Researcher: The target is an excinuclease ATPase subunit from Niveibacterium, possibly a single domain of it: MKRQLLLAAMAVSLAAPVCARDTELHLPIQDAMNRADAQAKLNDGVKFYFGKQKYGKVDKSLGDDVANTKTNAFNKSDEEACYWTFLSAMIKLQEKAKKLGADAVVDIESYYKKEPFVSDTEFECHAGGLMAGVALRGRYVKLK

The starting nanobody, numbered sequentially along its chain, is: EVQLVESGGGLVQAGGSLRLSCVASGIISRSDSMAWYRQPPGNERDWVATITFDLTEYADSVKGRFTVSRDNAKNTLYLQMNSLEPEDTATYYCWDFNREIWGQGTLVTVSS

Modelled complex:
């Protein structure tokens, strides 16, 4: 069957070792946000509030969202892969907030595989040999 | 079922350039992490480059010579390869991190 060559190419993912490794890390949000790449990319007028961090009066709630991202972990430390992956999730939240006219994303929590981890200071990341994953749930708002 | 199809490989002399394409049969978002990997003959598959939004990252061996990019309107990922070296000889694969799918590969041969 002519599609067998395409299936064989798809089966090359078998070269992924038993990357069943799923190391759960809790990493400091402040360290992630202070990285040069985060400073360069998370500067588009959207404020971010994690866990129970206080924010001002809400003028309008524009809906909830989950930003779920996976990126490269190959030949990286787990922490480096996680910081990169967190940034990707934050950019997704920022772009959606801008599109909706929100000026903040509030009540942000980790939400990997729909399991909440609520923290003012840490995010949850899952790292393996090939990729790292971060999921962030938040609410888009306009603040007064 | 989304599939990834690479093209643009071929034979090129050292110092030359090639541009690889990876076309997805379904929609890829700017937020989807996509990557290029390569497998030299008889060796393990190695990471080459990743793109998420306009964030790009490269293996040390290709920094400054290769550029990953994409055109989301065409569901296409690109790899521009300049200053090619014989050590770049490999089958090049496209990878979608969220869907966890590979393309079929395209062979690049760099002659001395």
């Amino acid at each position: 069957m002519k599609r067998q060559l395409l299936l064989a190419a798809m089966a090359v993912s078998l070269a992924a070792p038993v990357c069943a490794r799923d190391t759960e890390l809790h990493l400091p949000i402040q360290d992630a946000m202070n990285r040069a790449d985060a400073q360069a990319k998370l500067n588009d007028g959207v404020k971010f509030y994690f866990g129970k961090q206080k924010y001002g009066k809400v003028d309008k709630s524009l809906g909830d969202d989950v930003a779920n991202t996976k990126t490269n972990a190959f030949n990286k430390s787990d922490e480096e892969a996680c910081y990169w992956t967190f940034l990707s999730a934050m950019i997704k939240l920022q772009e959606k907030a801008k599109k909706l006219g929100a000026d903040a994303v509030v009540d942000i929590e980790s939400y990997y595989k729909k399991e909440p981890f609520v923290s003012d200071t840490e995010f949850e990341c899952h790292a393996g040999g090939l990729m790292a994953g971060v999921a962030l749930r938040g609410r888009y708002v306009k603040l007064k | 079922e989304v599939q990834l199809v690479e093209s643009g490989g071929g034979l090129v002399q050292a110092g030359g350039s090639l541009r690889l394409s990876c076309v997805a049969s379904g929609i890829i978002s700017r937020s989807d992490s996509m990557a290029w990997y390569r497998q030299p003959p008889g060796n393990e598959r190695d990471w080459v480059a990743t793109i998420t939004f306009d964030l790009t990252e490269y293996a040390d061996s290709v920094k400054g010579r290769f550029t990953v990019s994409r055109d989301n309107a065409k569901n296409t990922l690109y790899l521009q390869m300049n200053s090619l070296e014989p050590e770049d000889t490999a089958t090049y694969y496209c990878w979608d991190f969220n869907r966890e799918i590979w393309g079929q590969g395209t062979l690049v041969t760099v002659s001395s």

Modeller: All structures and binding changes here are computed, and none is confirmed by measurement.

Researcher: Tell me whether S33Q, in the binder's CDR1, gains or loses affinity.

Modeller: It is predicted to lose a great deal. S33 hydrogen-bonds to the backbone of target K70 and rests against T71, while the mutant cannot be placed reliably. Glutamine is probably too long for a spot so close to the target strand.

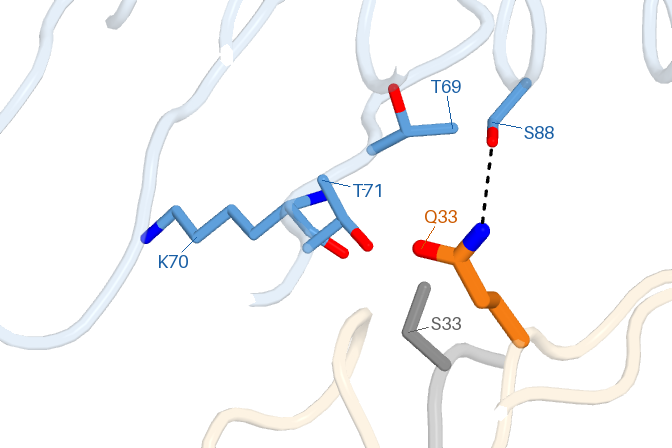
S33Q beside target T69, K70, T71 and S88, with the old side chain gray, the new one orange and target residues blue. Dashes in these pictures mark polar contacts in a single prediction; the text follows the consensus of the predictions, so the two can differ.

Researcher: True or false: L55M, in CDR2, makes the binder weaker.

Modeller: False, it is predicted to become stronger. Both side chains contact target K41, W84 and I91, so new partners don't explain it. Flexible methionine may fit this largely hydrophobic helical surface more closely. This mutant becomes the parent.

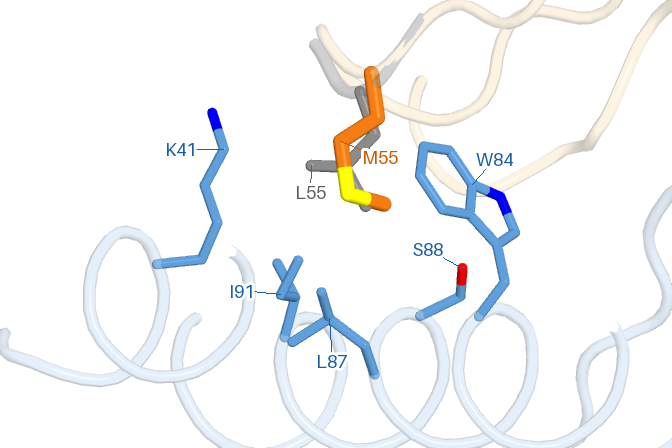
L55M among target K41, W84, L87, S88 and I91.

Researcher: Is the binder worse than the parent after D54G, also in CDR2?

Modeller: Yes, it is modelled to bind worse. D54 forms a salt bridge with target K41 in the starting design but only grazes it in this parent, and glycine makes no lasting contact. Losing a negative charge near lysine may matter, though so faint a contact explains little.

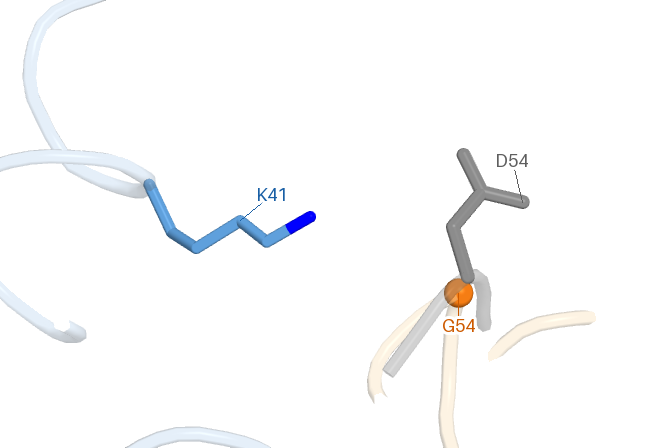
D54G beside target K41.

Researcher: Does R30K/M55N/E57M, spanning CDR1 and CDR2, gain or lose affinity?

Modeller: Predicted affinity falls sharply, and no dependable pose emerges. In the parent, R30 pairs with target E95, M55 covers the hydrophobic patch, and E57 pairs with target K76 while touching W84. Lysine keeps its charge, but asparagine is short and polar, and methionine cannot form a salt bridge. Their shares of the loss can't be separated.

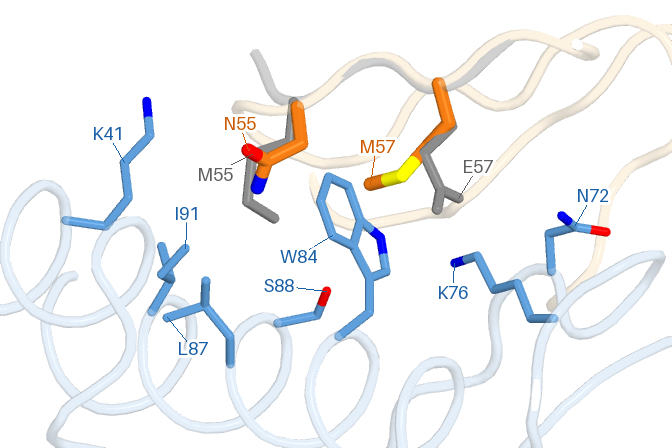
M55N and E57M laid onto the parent's pose, near target K41, K76, W84 and I91.

Researcher: True or false: F97Y/N98R, in CDR3, weakens binding.

Modeller: False, the prediction is stronger binding. Y97 keeps phenylalanine's contacts with target K70, T71, N72 and M131, and its hydroxyl may suit that partly polar surface. N98 brushes target K70, and R98 brushes N68 as well. Neither mutation can be credited alone, and both go into the new parent.

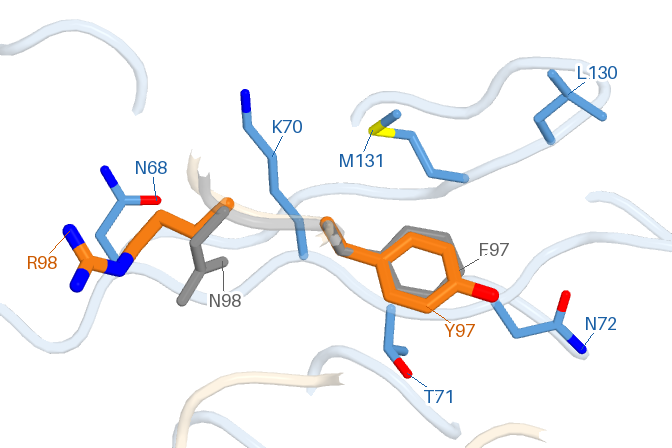
F97Y/N98R near target N68, K70, T71, N72 and M131.

Researcher: Is the binder worse after E57V?

Modeller: Yes, far worse in the prediction. Here E57 hydrogen-bonds to target N72, forms a salt bridge with K76 and leans on W84. Valine keeps only the W84 contact. The binder's M55 picks up target L87, but that apparently cannot replace two polar interactions.

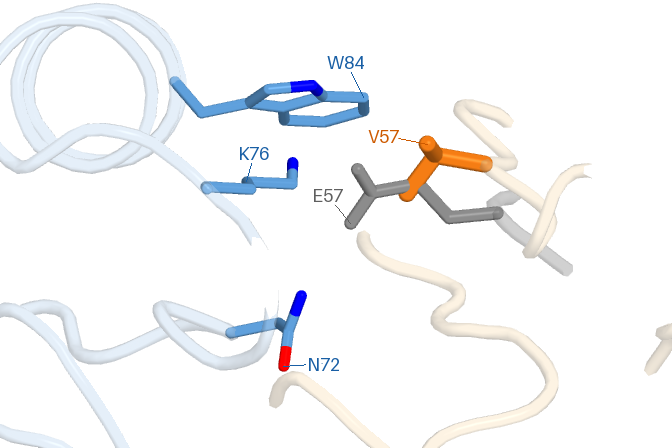
E57V with target N72, K76 and W84.

Researcher: Tell me whether T52P, in CDR2, gains or loses affinity.

Modeller: It is expected to lose heavily, and its placement becomes uncertain. T52 hydrogen-bonds to target T71. Proline has no hydroxyl to offer and restricts the backbone, so it may also distort the loop.

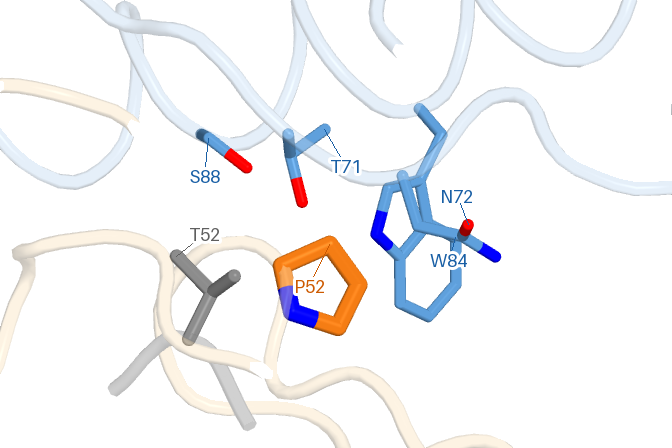
T52P laid onto the parent's pose, near target T71, N72, W84 and S88.

Researcher: True or false: F53L/Y97F, in CDR2 and CDR3, makes a weaker binder.

Modeller: True, much weaker by prediction. F53 spreads across target S88, I91, K92 and E95 on the helix, whereas leucine reaches only I91. F97 keeps tyrosine's partners. That suggests the lost ring at 53 matters more, although this mutant doesn't isolate it.

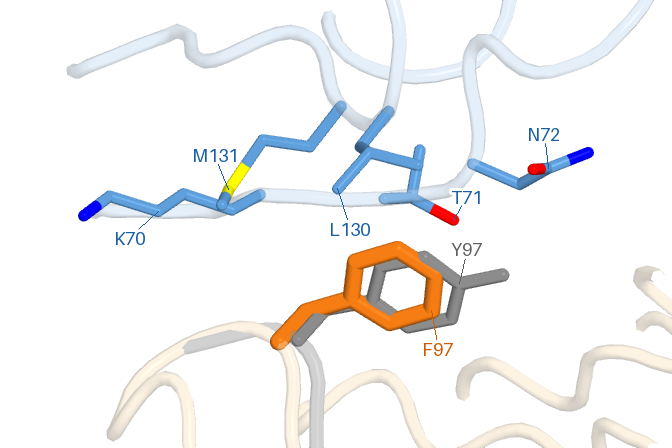
Y97F against target K70, T71, N72, L130 and M131.

Researcher: Is S33M/F53E a worse binder than the parent?

Modeller: Yes, it is computed to bind far worse, with no trustworthy pose. In this parent, S33 hydrogen-bonds to both target T71 and the K70 backbone, which methionine's side chain cannot reproduce. Glutamate at 53 would put a negative charge by target I91 and E95. Either could be responsible.

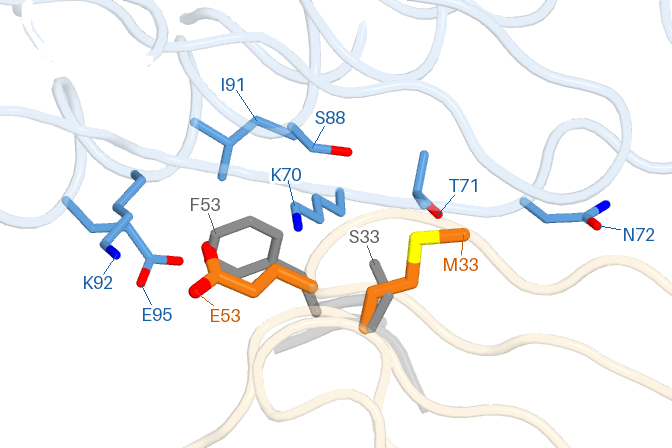
S33M/F53E laid onto the parent's pose, near target K70, T71, I91, K92 and E95.

Researcher: Does S33I/D54F/Y97R gain or lose affinity?

Modeller: It loses much of its predicted affinity, and its position on the target is unresolved. Isoleucine removes the hydrogen-bonding hydroxyl at 33, and arginine replaces the ring lying against target K70 through N72. D54 has no lasting contact to lose, though phenylalanine adds bulk there. The three effects are entangled.

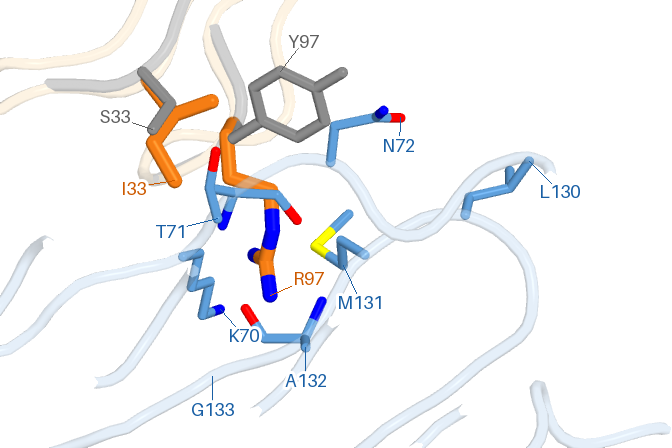
Y97R and S33I laid onto the parent's pose, near target K70, T71, N72 and M131.

Researcher: True or false: S33L/M55N weakens the binder.

Modeller: True, the expected loss is large, and again no pose is convincing. Leucine would put hydrophobic bulk where serine bonds to the target strand, while asparagine would cover target W84 and I91 poorly. Both are plausible causes.

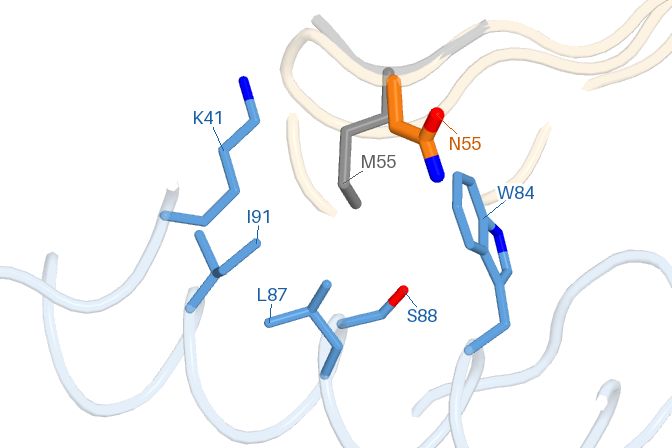
M55N laid onto the parent's pose, among target K41, W84, L87, S88 and I91.

Researcher: Is the binder worse with Y97R alone?

Modeller: Yes, it is modelled to bind far worse and finds no reliable placement, so this mutation is damaging by itself. Tyrosine lays a flat ring across target K70, T71, N72 and M131. Arginine probably covers them less well and brings a positive charge close to K70.

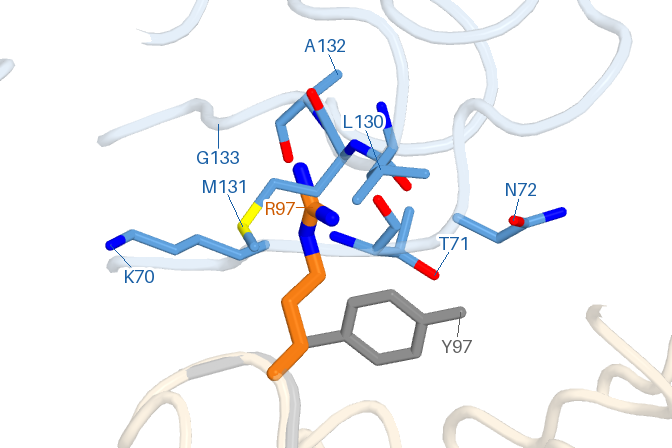
Y97R laid onto the parent's pose, near target K70, T71, N72, L130 and M131.

Researcher: Tell me whether S33D/Y97F gains or loses affinity.

Modeller: The predicted loss is large. D33 hydrogen-bonds to target T71 and S88 but gives up the K70 backbone, while F97 keeps the same partners. Elsewhere, the binder's Y37 gains a hydrogen bond to target N72, and M55 reaches L87. However, its T50 and E57 lose N72, and F53 loses S88. Aspartate, unable to donate a hydrogen bond as serine does, may unsettle this network, but the missing tyrosine hydroxyl could contribute.

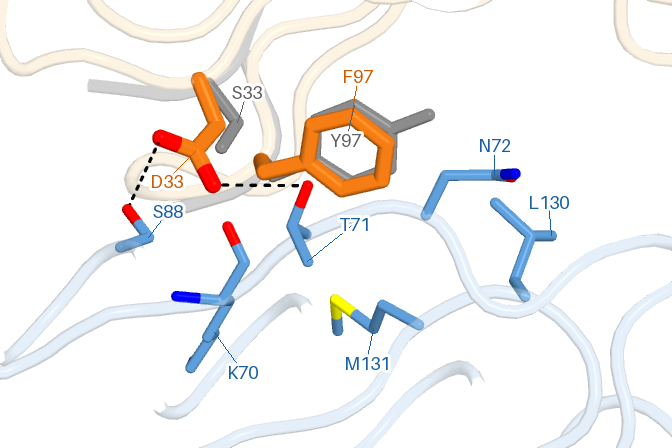
S33D/Y97F near target K70, T71, N72, S88 and M131.

Researcher: True or false: S31D/D54G/T56I, across CDR1 and CDR2, makes the binder weaker.

Modeller: False, it is predicted to be stronger and becomes the parent. D31 keeps serine's contact with target K92 and adds a backbone hydrogen bond, with a charge that should suit lysine. Positions 54 and 56 previously make no lasting contact; now the G54 backbone bonds to target K41, and I56 grazes W84.

The binder's T52 also gains target W84 and a hydrogen bond to S88, and Y37 meets F74. In exchange, F53 packs less against S88, M55 leaves K41, and E100 loses its salt bridge to target K70. D54G alone lowers predicted binding in an earlier parent, so its effect may depend on its neighbours, and no single mutation earns the credit.

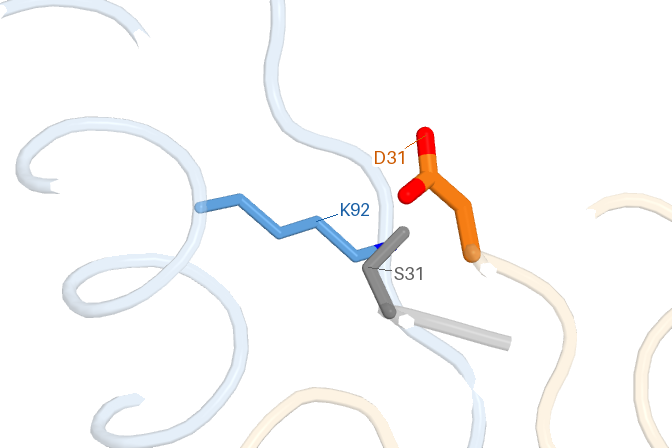
S31D beside target K92.

Researcher: Is the binder worse than that parent after F53Y/G54K/M55D?

Modeller: Yes, far worse by prediction, and it adopts a different pose. The parent's F53, G54 and M55 engage target K41 and the helix from W84 to E95. In the mutant, Y53 meets target D64, R137 and R139, K54 meets D107 and R139, and D55 forms a salt bridge with R139. Lysine near target K41 and aspartate on a hydrophobic patch may make the original site unfavorable.

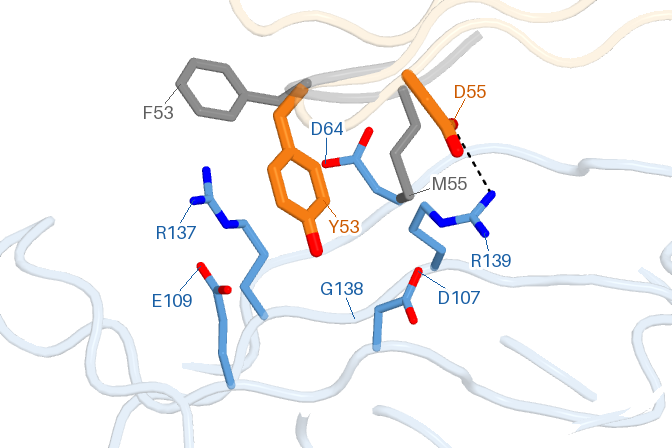
F53Y and M55D, with the old binder laid onto the new pose, near target D64, D107, R137 and R139.

Researcher: Does M55L/Y97S gain or lose affinity?

Modeller: Computed affinity drops steeply. L55 retains target W84, L87, S88 and I91 and adds K41. S97 keeps only target K70, abandoning T71, N72 and M131. The binder also loses the hydrogen bonds from T52 to target T71 and from E57 to N72. Removing the ring is the likelier cause, though leucine at 55 also trails methionine in the earlier comparison.

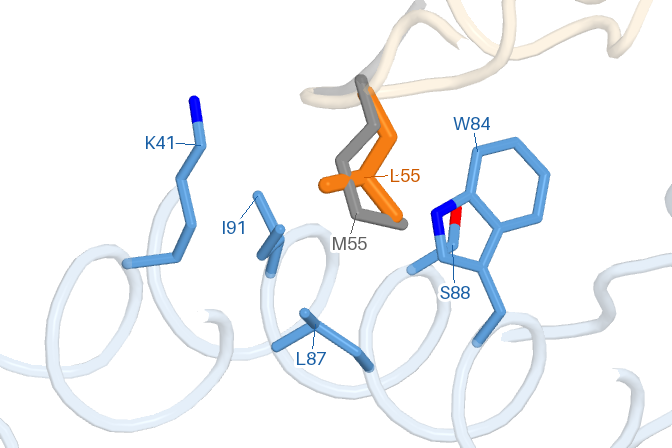
M55L among target K41, W84, L87, S88 and I91.

Researcher: Which design is best overall?

Modeller: The one carrying S31D/D54G/L55M/T56I/F97Y/N98R, which has a confidently modelled interface and is predicted to bind far better than the start: EVQLVESGGGLVQAGGSLRLSCVASGIISRDDSMAWYRQPPGNERDWVATITFGMIEYADSVKGRFTVSRDNAKNTLYLQMNSLEPEDTATYYCWDYRREIWGQGTLVTVSS

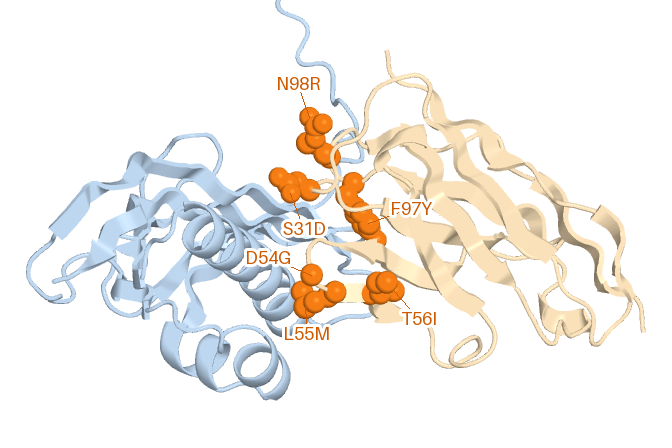
The final complex, with the target pale blue, the binder pale orange and side chains that differ from the start as orange spheres.

Researcher: What does this target want from a binder?

Modeller: The predictions favor covering two surfaces. Against the target helix from W84 to E95, they favor phenylalanine at binder position 53 and a flexible hydrophobic residue at 55, methionine ahead of leucine. Along target K70 to N72 and M131, they favor an aromatic ring at 97.

Specific polar contacts tie these together: the binder's small S33 bonds to the target K70 backbone, T52 to T71 and S88, and E57 to N72 and K76. The best design also keeps R30 paired with target E95 and framework W47 against N72 and F74. Its D31, G54 and I56 are supported only as a set, as are Y97 and R98.

The predictions argue against enlarging 33, putting proline at 52, removing the charge at 57 or placing arginine at 97. Less directly, since these come with other mutations, they disfavor polar residues at 55 and losing the ring at 53.